# Fitting a nanobody to a greasy patch among charges

How do you cover a hydrophobic patch when charged side chains sit right beside it? Nonpolar surface benefits from burial, while a charge taken out of water needs a new partner. This site, on a helix-turn-helix transcriptional regulator from Neisseriaceae, poses both problems: tryptophan, isoleucine and methionine lie among lysine, arginine and aspartate.

Target sequence: MKINEKIKWIRERSGLSQEGMAEKLGLATSTYSKMEQGRINISLQRLEKIASILGMNTVDLLENGGHLVCLVSENNSSNYYGVSAELSAELERYKLMLQHKDELIEKQRELLEQQKRELAALNEIIALMKGRSS

Starting nanobody: QVQLQESGGGLVQAGGSLRLSCAASGSDLRILIADWDRQAPGKQRELVATIMHHGRINYADSVKGRFTISRDNAKNTVYLQMNSLKPEDTAVYYCNAFIRSGGHPAGLYWGQGTQVTVSS

The predicted pose of the binder on its target:
Amino acid sequence: MKINEKIKWIRERSGLSQEGMAEKLGLATSTYSKMEQGRINISLQRLEKIASILGMNTVDLLENGGHLVCLVSENNSSNYYGVSAELSAELERYKLMLQHKDELIEKQRELLEQQKRELAALNEIIALMKGRSS
Amino acid sequence: QVQLQESGGGLVQAGGSLRLSCAASGSDLRILIADWDRQAPGKQRELVATIMHHGRINYADSVKGRFTISRDNAKNTVYLQMNSLKPEDTAVYYCNAFIRSGGHPAGLYWGQGTQVTVSS
């Protein structure tokens, strides 16, 4: 689902008009309307302002690509909003890195569950061997 | 994969009550926003009630004081309690939700609808 579509859906549920939203962003209503239509791009800085106005985390407004992406650095919170093209490319690299780490965490969780089952089976064998000797 | 399932619709006499349920199935879910829409035959789809992540609730003027939206986060379920039902409340009711699932950005999901018919 595209960023502009998410913003529109959430704005409508929040009871905010396009005019009200544009006012809070310091934009002309026509400029904001074009953002919702996907006709102009939404910068990261502007997306963070939109998220704040809507009461949402910026990360949840991102396009769904089958991975978790964190655009906002928790360690510095709001200081990264003036994004250059180079910074946008770096942010995309971090998105991919987080996706990879989420995949690794899921695989580790699966392995842990398998190891728990194996430990349970071995403990049962040990218990049988001890019961036999008694 | 996240799925929404509505239930609780049916036929009821005017003045009666129904409770609609919308259960989200899937692993590691968090419902961020949920709403109920309705669509009567030949009419446009109308937003009925919304519950936001931090508990803010909005209702359409036509249902204020009669309908109550709520949610149970432990069950990943959203409810619409409908009291003092009128024939004009007759419609298909749809649950929509903005849901974070696992490590993915939140997505919008919607159910197939449940019929509510209010007889005079």
């Amino acid at each position: 689902m595209k960023i502009n579509e998410k913003i529109k859906w959430i704005r409508e549920r929040s009871g905010l008009s396009q005019e009200g939203m544009a006012e809070k962003l310091g934009l002309a209503t026509s400029t904001y309307s074009k953002m919702e239509q996907g006709r102009i791009n939404i910068s990261l800085q502007r997306l963070e302002k939109i998220a704040s106005i809507l009461g949402m985390n910026t990360v949840d407004l991102l396009e769904n690509g089958g991975h978790l992406v964190c655009l906002v650095s928790e360690n510095n919170s709001s200081n990264y909003y003036g994004v250059s093209a180079e910074l946008s490319a770096e942010l995309e690299r971090y998105k991919l890195m987080l996706q990879h780490k989420d995949e690794l965490i899921e695989k580790q969780r699966e392995l842990l569950e398998q190891q728990k089952r194996e430990l349970a089976a071995l403990n049962e064998i040990i218990a049988l061997m001890k019961g036999r000797s008694s | 994969q996240v799925q929404l399932q509505e239930s609780g619709g049916g036929l009821v006499q005017a003045g009666g009550s129904l409770r609609l349920s919308c259960a989200a199935s899937g692993s590691d879910l968090r419902i961020l926003i949920a709403d109920w829409d309705r669509q009567a035959p030949g009419k446009q789809r109308e937003l009925v009630a919304t519950i936001m992540h931090h508990g803010r609730i909005n209702y359409a003027d036509s249902v204020k004081g009669r309908f109550t939206i709520s949610r149970d986060n432990a069950k990943n379920t959203v409810y619409l309690q409908m009291n003092s039902l009128k024939p004009e409340d007759t419609a298909v009711y749809y649950c929509n939700a903005f849901i974070r699932s696992g490590g993915h950005p939140a997505g919008l999901y919607w159910g197939q609808g449940t019929q509510v018919t209010v007889s005079s």

Residues are numbered sequentially along each chain, without an antibody numbering scheme. Every structure and every verdict on binding here is computed, and none is measured. Each trial tests a mutation against the baseline, the best design so far, in one of the nanobody's binding loops (CDR1, CDR2 or CDR3).

## 1. p.Leu108Lys

Q: What happens when p.Leu108Lys puts a positive charge in CDR3?

A: The mutation is predicted to be damaging. Leu108 rests against the target's Met1 and Trp9, nonpolar company that probably suits a charge poorly. The variant cannot be placed reliably, so its contacts are unknown.

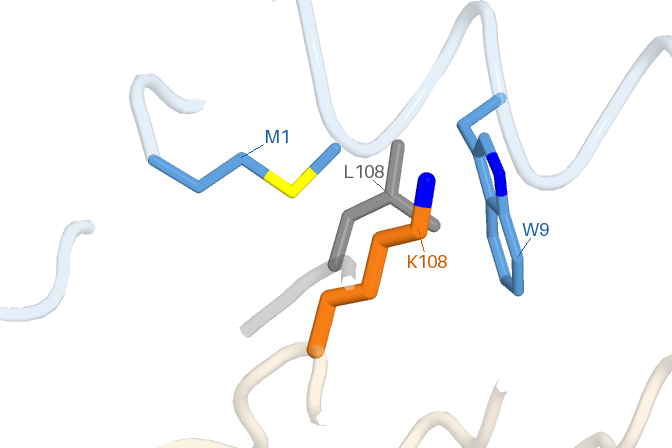
Here p.Leu108Lys appears beside target Met1 and Trp9, with the old side chain gray, the new one orange and target residues blue. Dashes in these pictures mark polar contacts in a single prediction; the text counts only contacts that most of the models share.

## 2. p.Gly107Asn

Q: How does adding a side chain in CDR3 with p.Gly107Asn fare?

A: It is predicted to be advantageous and joins the baseline. Glycine only grazes the target's Asn64, whereas asparagine settles against it. The added contact plausibly explains the gain.

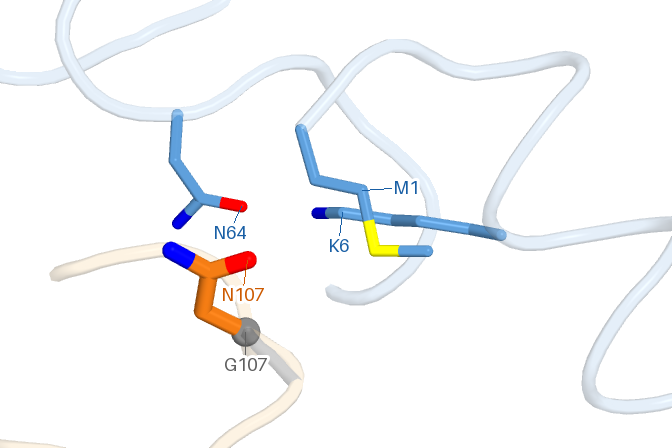
The old binder is overlaid on the new pose to show p.Gly107Asn near target Met1, Lys6 and Asn64.

## 3. p.Asn58Ser

Q: What does p.Asn58Ser do by shortening a polar residue in CDR2?

A: The change is predicted to be neutral, and the baseline keeps Asn58. Asparagine hydrogen-bonds to the backbone of target Arg13, which serine hardly reaches, so that bond seems to contribute little.

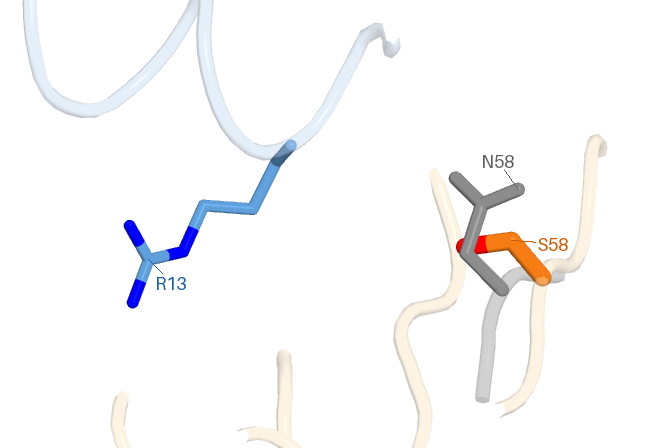
This view shows p.Asn58Ser with target Arg13.

## 4. p.Thr50Glu

Q: What comes of placing an acid in CDR2 with p.Thr50Glu?

A: A damaging effect is predicted. Both residues lie against target Arg13, but glutamate forms no salt bridge with it. The binder's Met52 and Asn58 also lose their contacts with that arginine, suggesting that the longer side chain disturbs its neighbours.

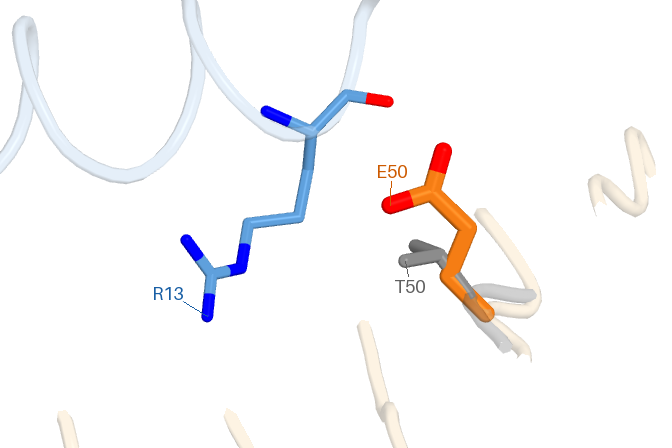
Target Arg13 is drawn beside p.Thr50Glu.

## 5. p.Asn107Pro

Q: How does CDR3 respond to p.Asn107Pro?

A: Proline is predicted to be severely damaging. Asn107 leans on target Asn64, but the variant has no dependable pose to compare. Proline restricts the backbone and lacks an amide hydrogen, which may distort the loop.

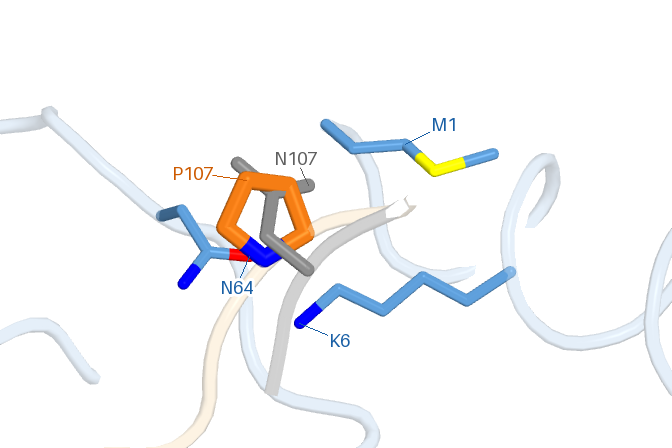
The p.Asn107Pro variant is overlaid on the earlier pose, near target Met1, Lys6 and Asn64.

## 6. p.Leu108Val

Q: What follows from a smaller hydrophobe in CDR3, p.Leu108Val?

A: Valine is predicted to be advantageous and is carried forward. It keeps leucine's contacts with target Met1 and Trp9. Elsewhere, binder Trp110 meets target Met1 and binder Asp35 packs against target Arg13, while binder Leu32 and Met52 leave target Met56 and Arg13, respectively. The shorter side chain may let the nanobody seat better.

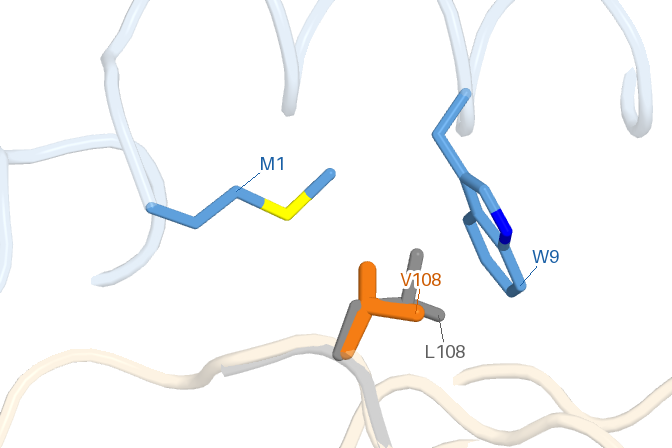
Target Met1 and Trp9 accompany p.Leu108Val, with the old binder overlaid on the new pose.

## 7. p.Pro105Leu

Q: What is the effect of replacing a CDR3 proline through p.Pro105Leu?

A: It is predicted to be damaging. Pro105 touches target Asp60 and Leu62, and its backbone hydrogen-bonds to target Asn64. Leucine contacts target Leu62, Asn64 and Val83 but loses that bond, and binder His53 and Ala106 lose hydrogen bonds too. Proline's rigidity probably helps align the loop.

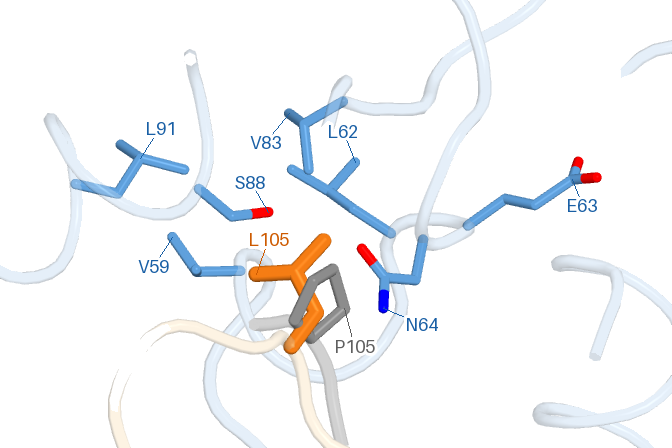
With the old binder overlaid on the new pose, p.Pro105Leu appears among target residues including Leu62, Asn64 and Val83.

## 8. p.Ala106Tyr

Q: What happens when p.Ala106Tyr adds an aromatic ring to CDR3?

A: The prediction is strongly damaging. Ala106 uses its backbone to hydrogen-bond with target Lys6 and Asp60. Tyrosine still touches Asp60 but bonds only to Lys6, and binder Arg100 loses its salt bridge to that aspartate. The ring's bulk likely displaces the loop.

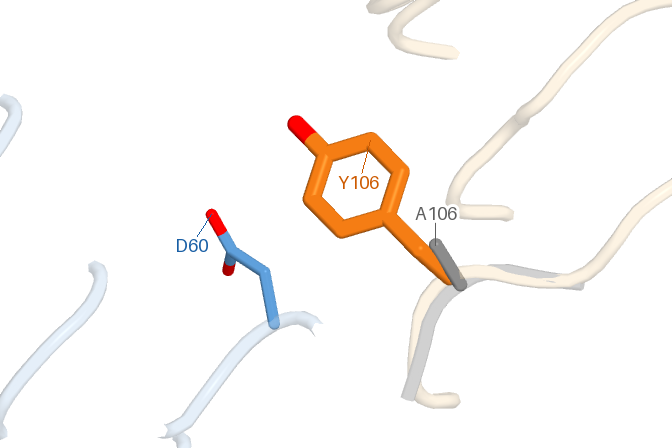
Target Asp60 is shown with p.Ala106Tyr, the old binder overlaid on the new pose.

## 9. p.Phe98Tyr

Q: How does an extra hydroxyl in CDR3, from p.Phe98Tyr, play out?

A: It is predicted to be highly damaging. Both rings sit among target Lys6, Trp9, Ile10, Met56 and Asp60, and tyrosine adds a hydrogen bond to the Asp60 backbone. However, binder Pro105 trades target Asp60, Leu62 and Asn64 for Glu63. Accommodating the hydroxyl apparently costs more than its bond returns.

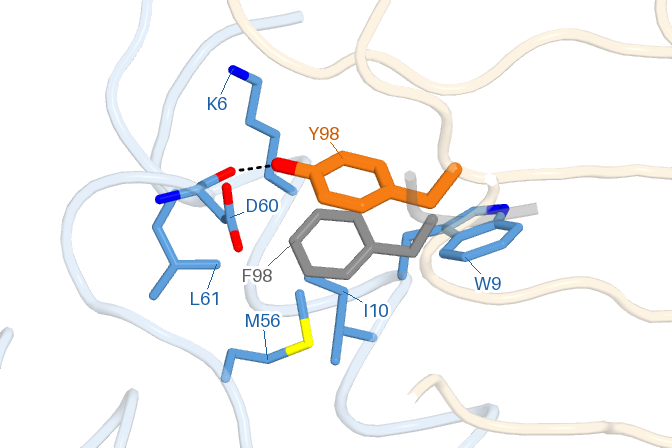
Target Lys6, Trp9, Ile10, Met56, Asp60 and Leu61 are drawn around p.Phe98Tyr.

## 10. p.Phe98Trp

Q: What about a larger ring at that position, p.Phe98Trp?

A: Tryptophan is also predicted to be severely damaging. No trustworthy pose shows what becomes of phenylalanine's contacts. Together with tyrosine, this suggests a pocket with little spare room.

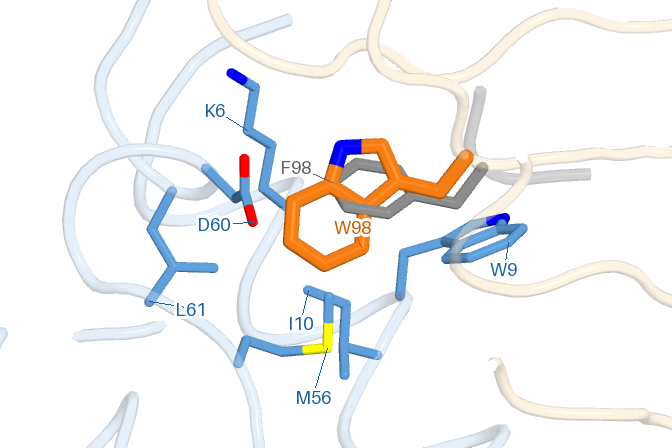
This close-up shows p.Phe98Trp with target Lys6, Trp9, Ile10, Met56, Asp60 and Leu61.

## 11. p.Asp35Ala

Q: What results when p.Asp35Ala removes a charge from CDR1?

A: The mutation is predicted to be advantageous, and Ala35 enters the baseline. Aspartate forms a salt bridge with target Arg13, which alanine scarcely brushes. In exchange, binder Asn96 packs against target Trp9 and hydrogen-bonds to both Trp9 and Arg13, although binder Trp110 leaves target Met1. Alanine may make room for these bonds while avoiding the cost of burying a charge.

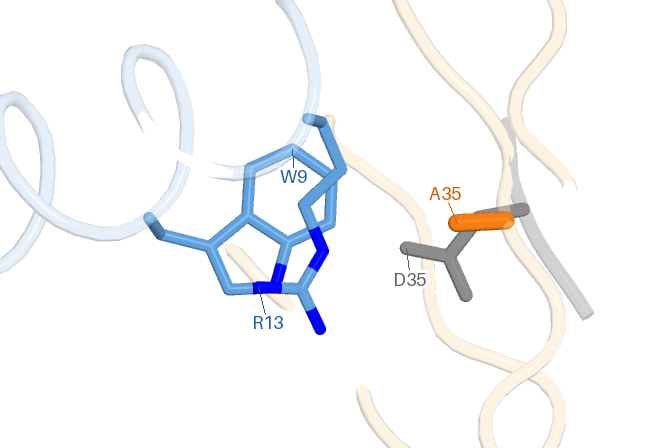
Target Trp9 and Arg13 appear alongside p.Asp35Ala.

## 12. p.Ala106Val

Q: How does a branched side chain in CDR3, p.Ala106Val, fare?

A: Valine is predicted to be damaging. Its backbone keeps the bond to target Lys6 but swaps target Asp60 for Glu63, and binder Pro105 lifts off target Asp60 and Leu62. As with tyrosine, added bulk here seems to shift the loop.

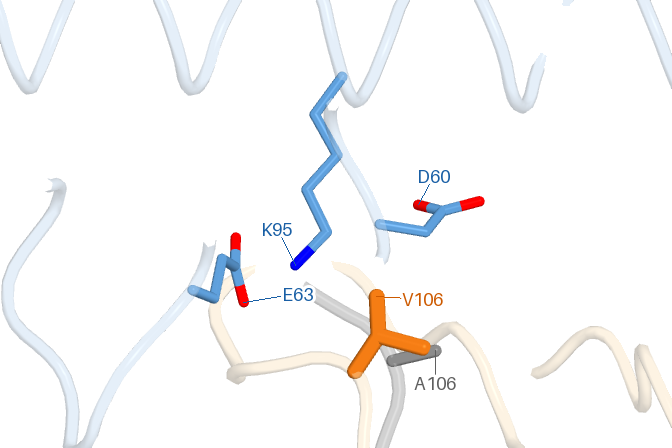
The old binder is overlaid on the new pose for p.Ala106Val, near target Asp60, Glu63 and Lys95.

## 13. p.Leu32Arg

Q: What does p.Leu32Arg do by bringing a positive charge to CDR1?

A: Its predicted effect is damaging. Leucine simply rests on target Asp60, whereas arginine forms salt bridges with target Asp60 and Asp102. The contacts do not explain this outcome.

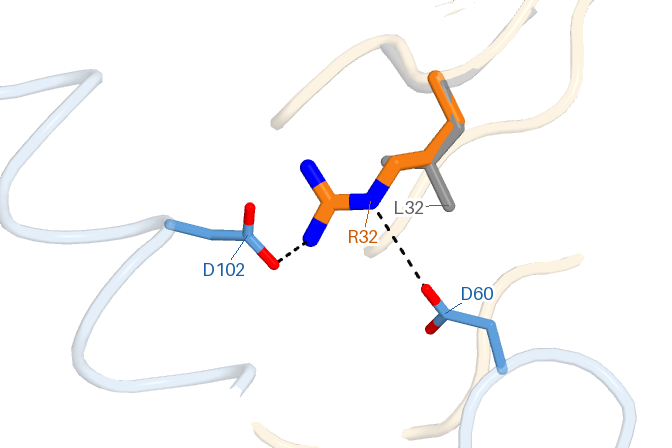
Target Asp60 and Asp102 are drawn with p.Leu32Arg, the old binder overlaid on the new pose.

## 14. p.Ile33Leu

Q: What comes of swapping isomers in CDR1 with p.Ile33Leu?

A: The swap is predicted to be tolerated, with no clear gain, so Ile33 stays. Leucine retains target Trp9 and Met56 and exchanges Ile10 for Arg13, while binder Asn58 loses its hydrogen bond. A similarly sized hydrophobe appears to serve about equally well.

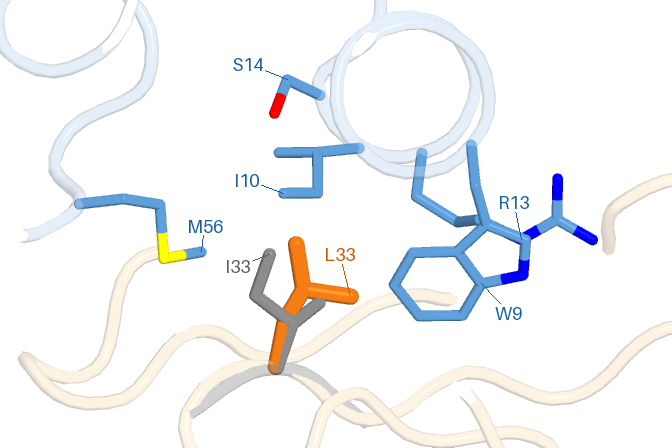
Here p.Ile33Leu sits among target Trp9, Ile10, Arg13, Ser14 and Met56.

## 15. p.Ile33Phe

Q: What about an aromatic ring there, p.Ile33Phe?

A: Phenylalanine is predicted to be very damaging. It keeps isoleucine's contacts with target Trp9, Ile10 and Met56 and adds Arg13. However, binder Asn96 loses its hydrogen bond to target Trp9, and binder Asn58 its bond to target Arg13. Since leucine sheds the latter harmlessly, crowding and the lost Trp9 bond are likelier causes.

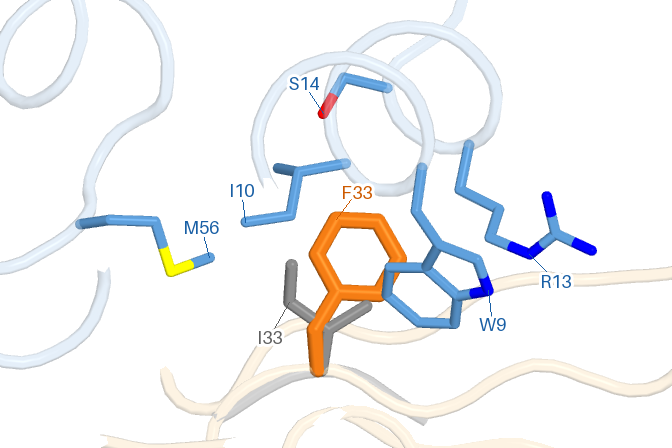
Target Trp9, Ile10, Arg13, Ser14 and Met56 are shown around p.Ile33Phe.

## The best design

The best design combines p.Gly107Asn, p.Leu108Val and p.Asp35Ala. It is predicted to bind far better than the starting nanobody, and its interface is modelled with confidence.

Final sequence: QVQLQESGGGLVQAGGSLRLSCAASGSDLRILIAAWDRQAPGKQRELVATIMHHGRINYADSVKGRFTISRDNAKNTVYLQMNSLKPEDTAVYYCNAFIRSGGHPANVYWGQGTQVTVSS

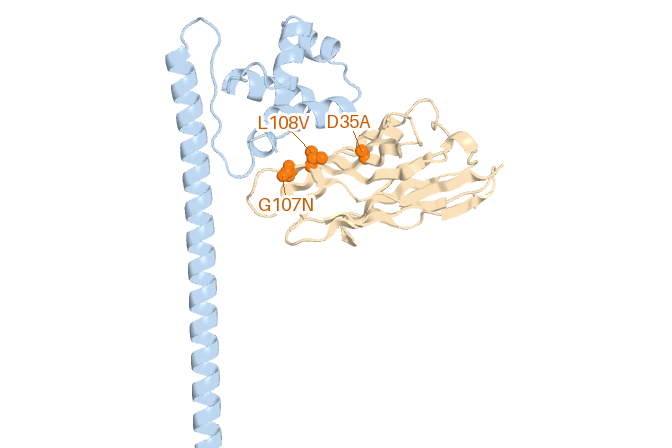
The whole complex shows the target in pale blue and the binder in pale orange, with the changed side chains as orange spheres.

## What this target wants

At the hydrophobic patch around target Trp9, the predictions favor closely fitted binder side chains: phenylalanine at 98, isoleucine or leucine at 33, and valine at 108.

Along target Asp60 to Asn64, they favor a CDR3 with rigid Pro105, small Ala106 and polar Asn107, which preserves the loop's backbone hydrogen bonds. Binder Arg100 pairs with target Asp60, though no trial isolates its contribution.

Near target Arg13, they favor alanine over aspartate at binder position 35. In the final model, the binder's Asn96 hydrogen-bonds to that arginine, Leu47 and Thr50 lie against it, and framework Asp37 supplies a salt bridge.

The predictions disfavor extra bulk at binder positions 33, 98 and 106, proline at 107, leucine at 105, and the charges tried at 32, 50 and 108. On this surface, they favor fit and loop shape over simply adding a salt bridge or hydrogen bond.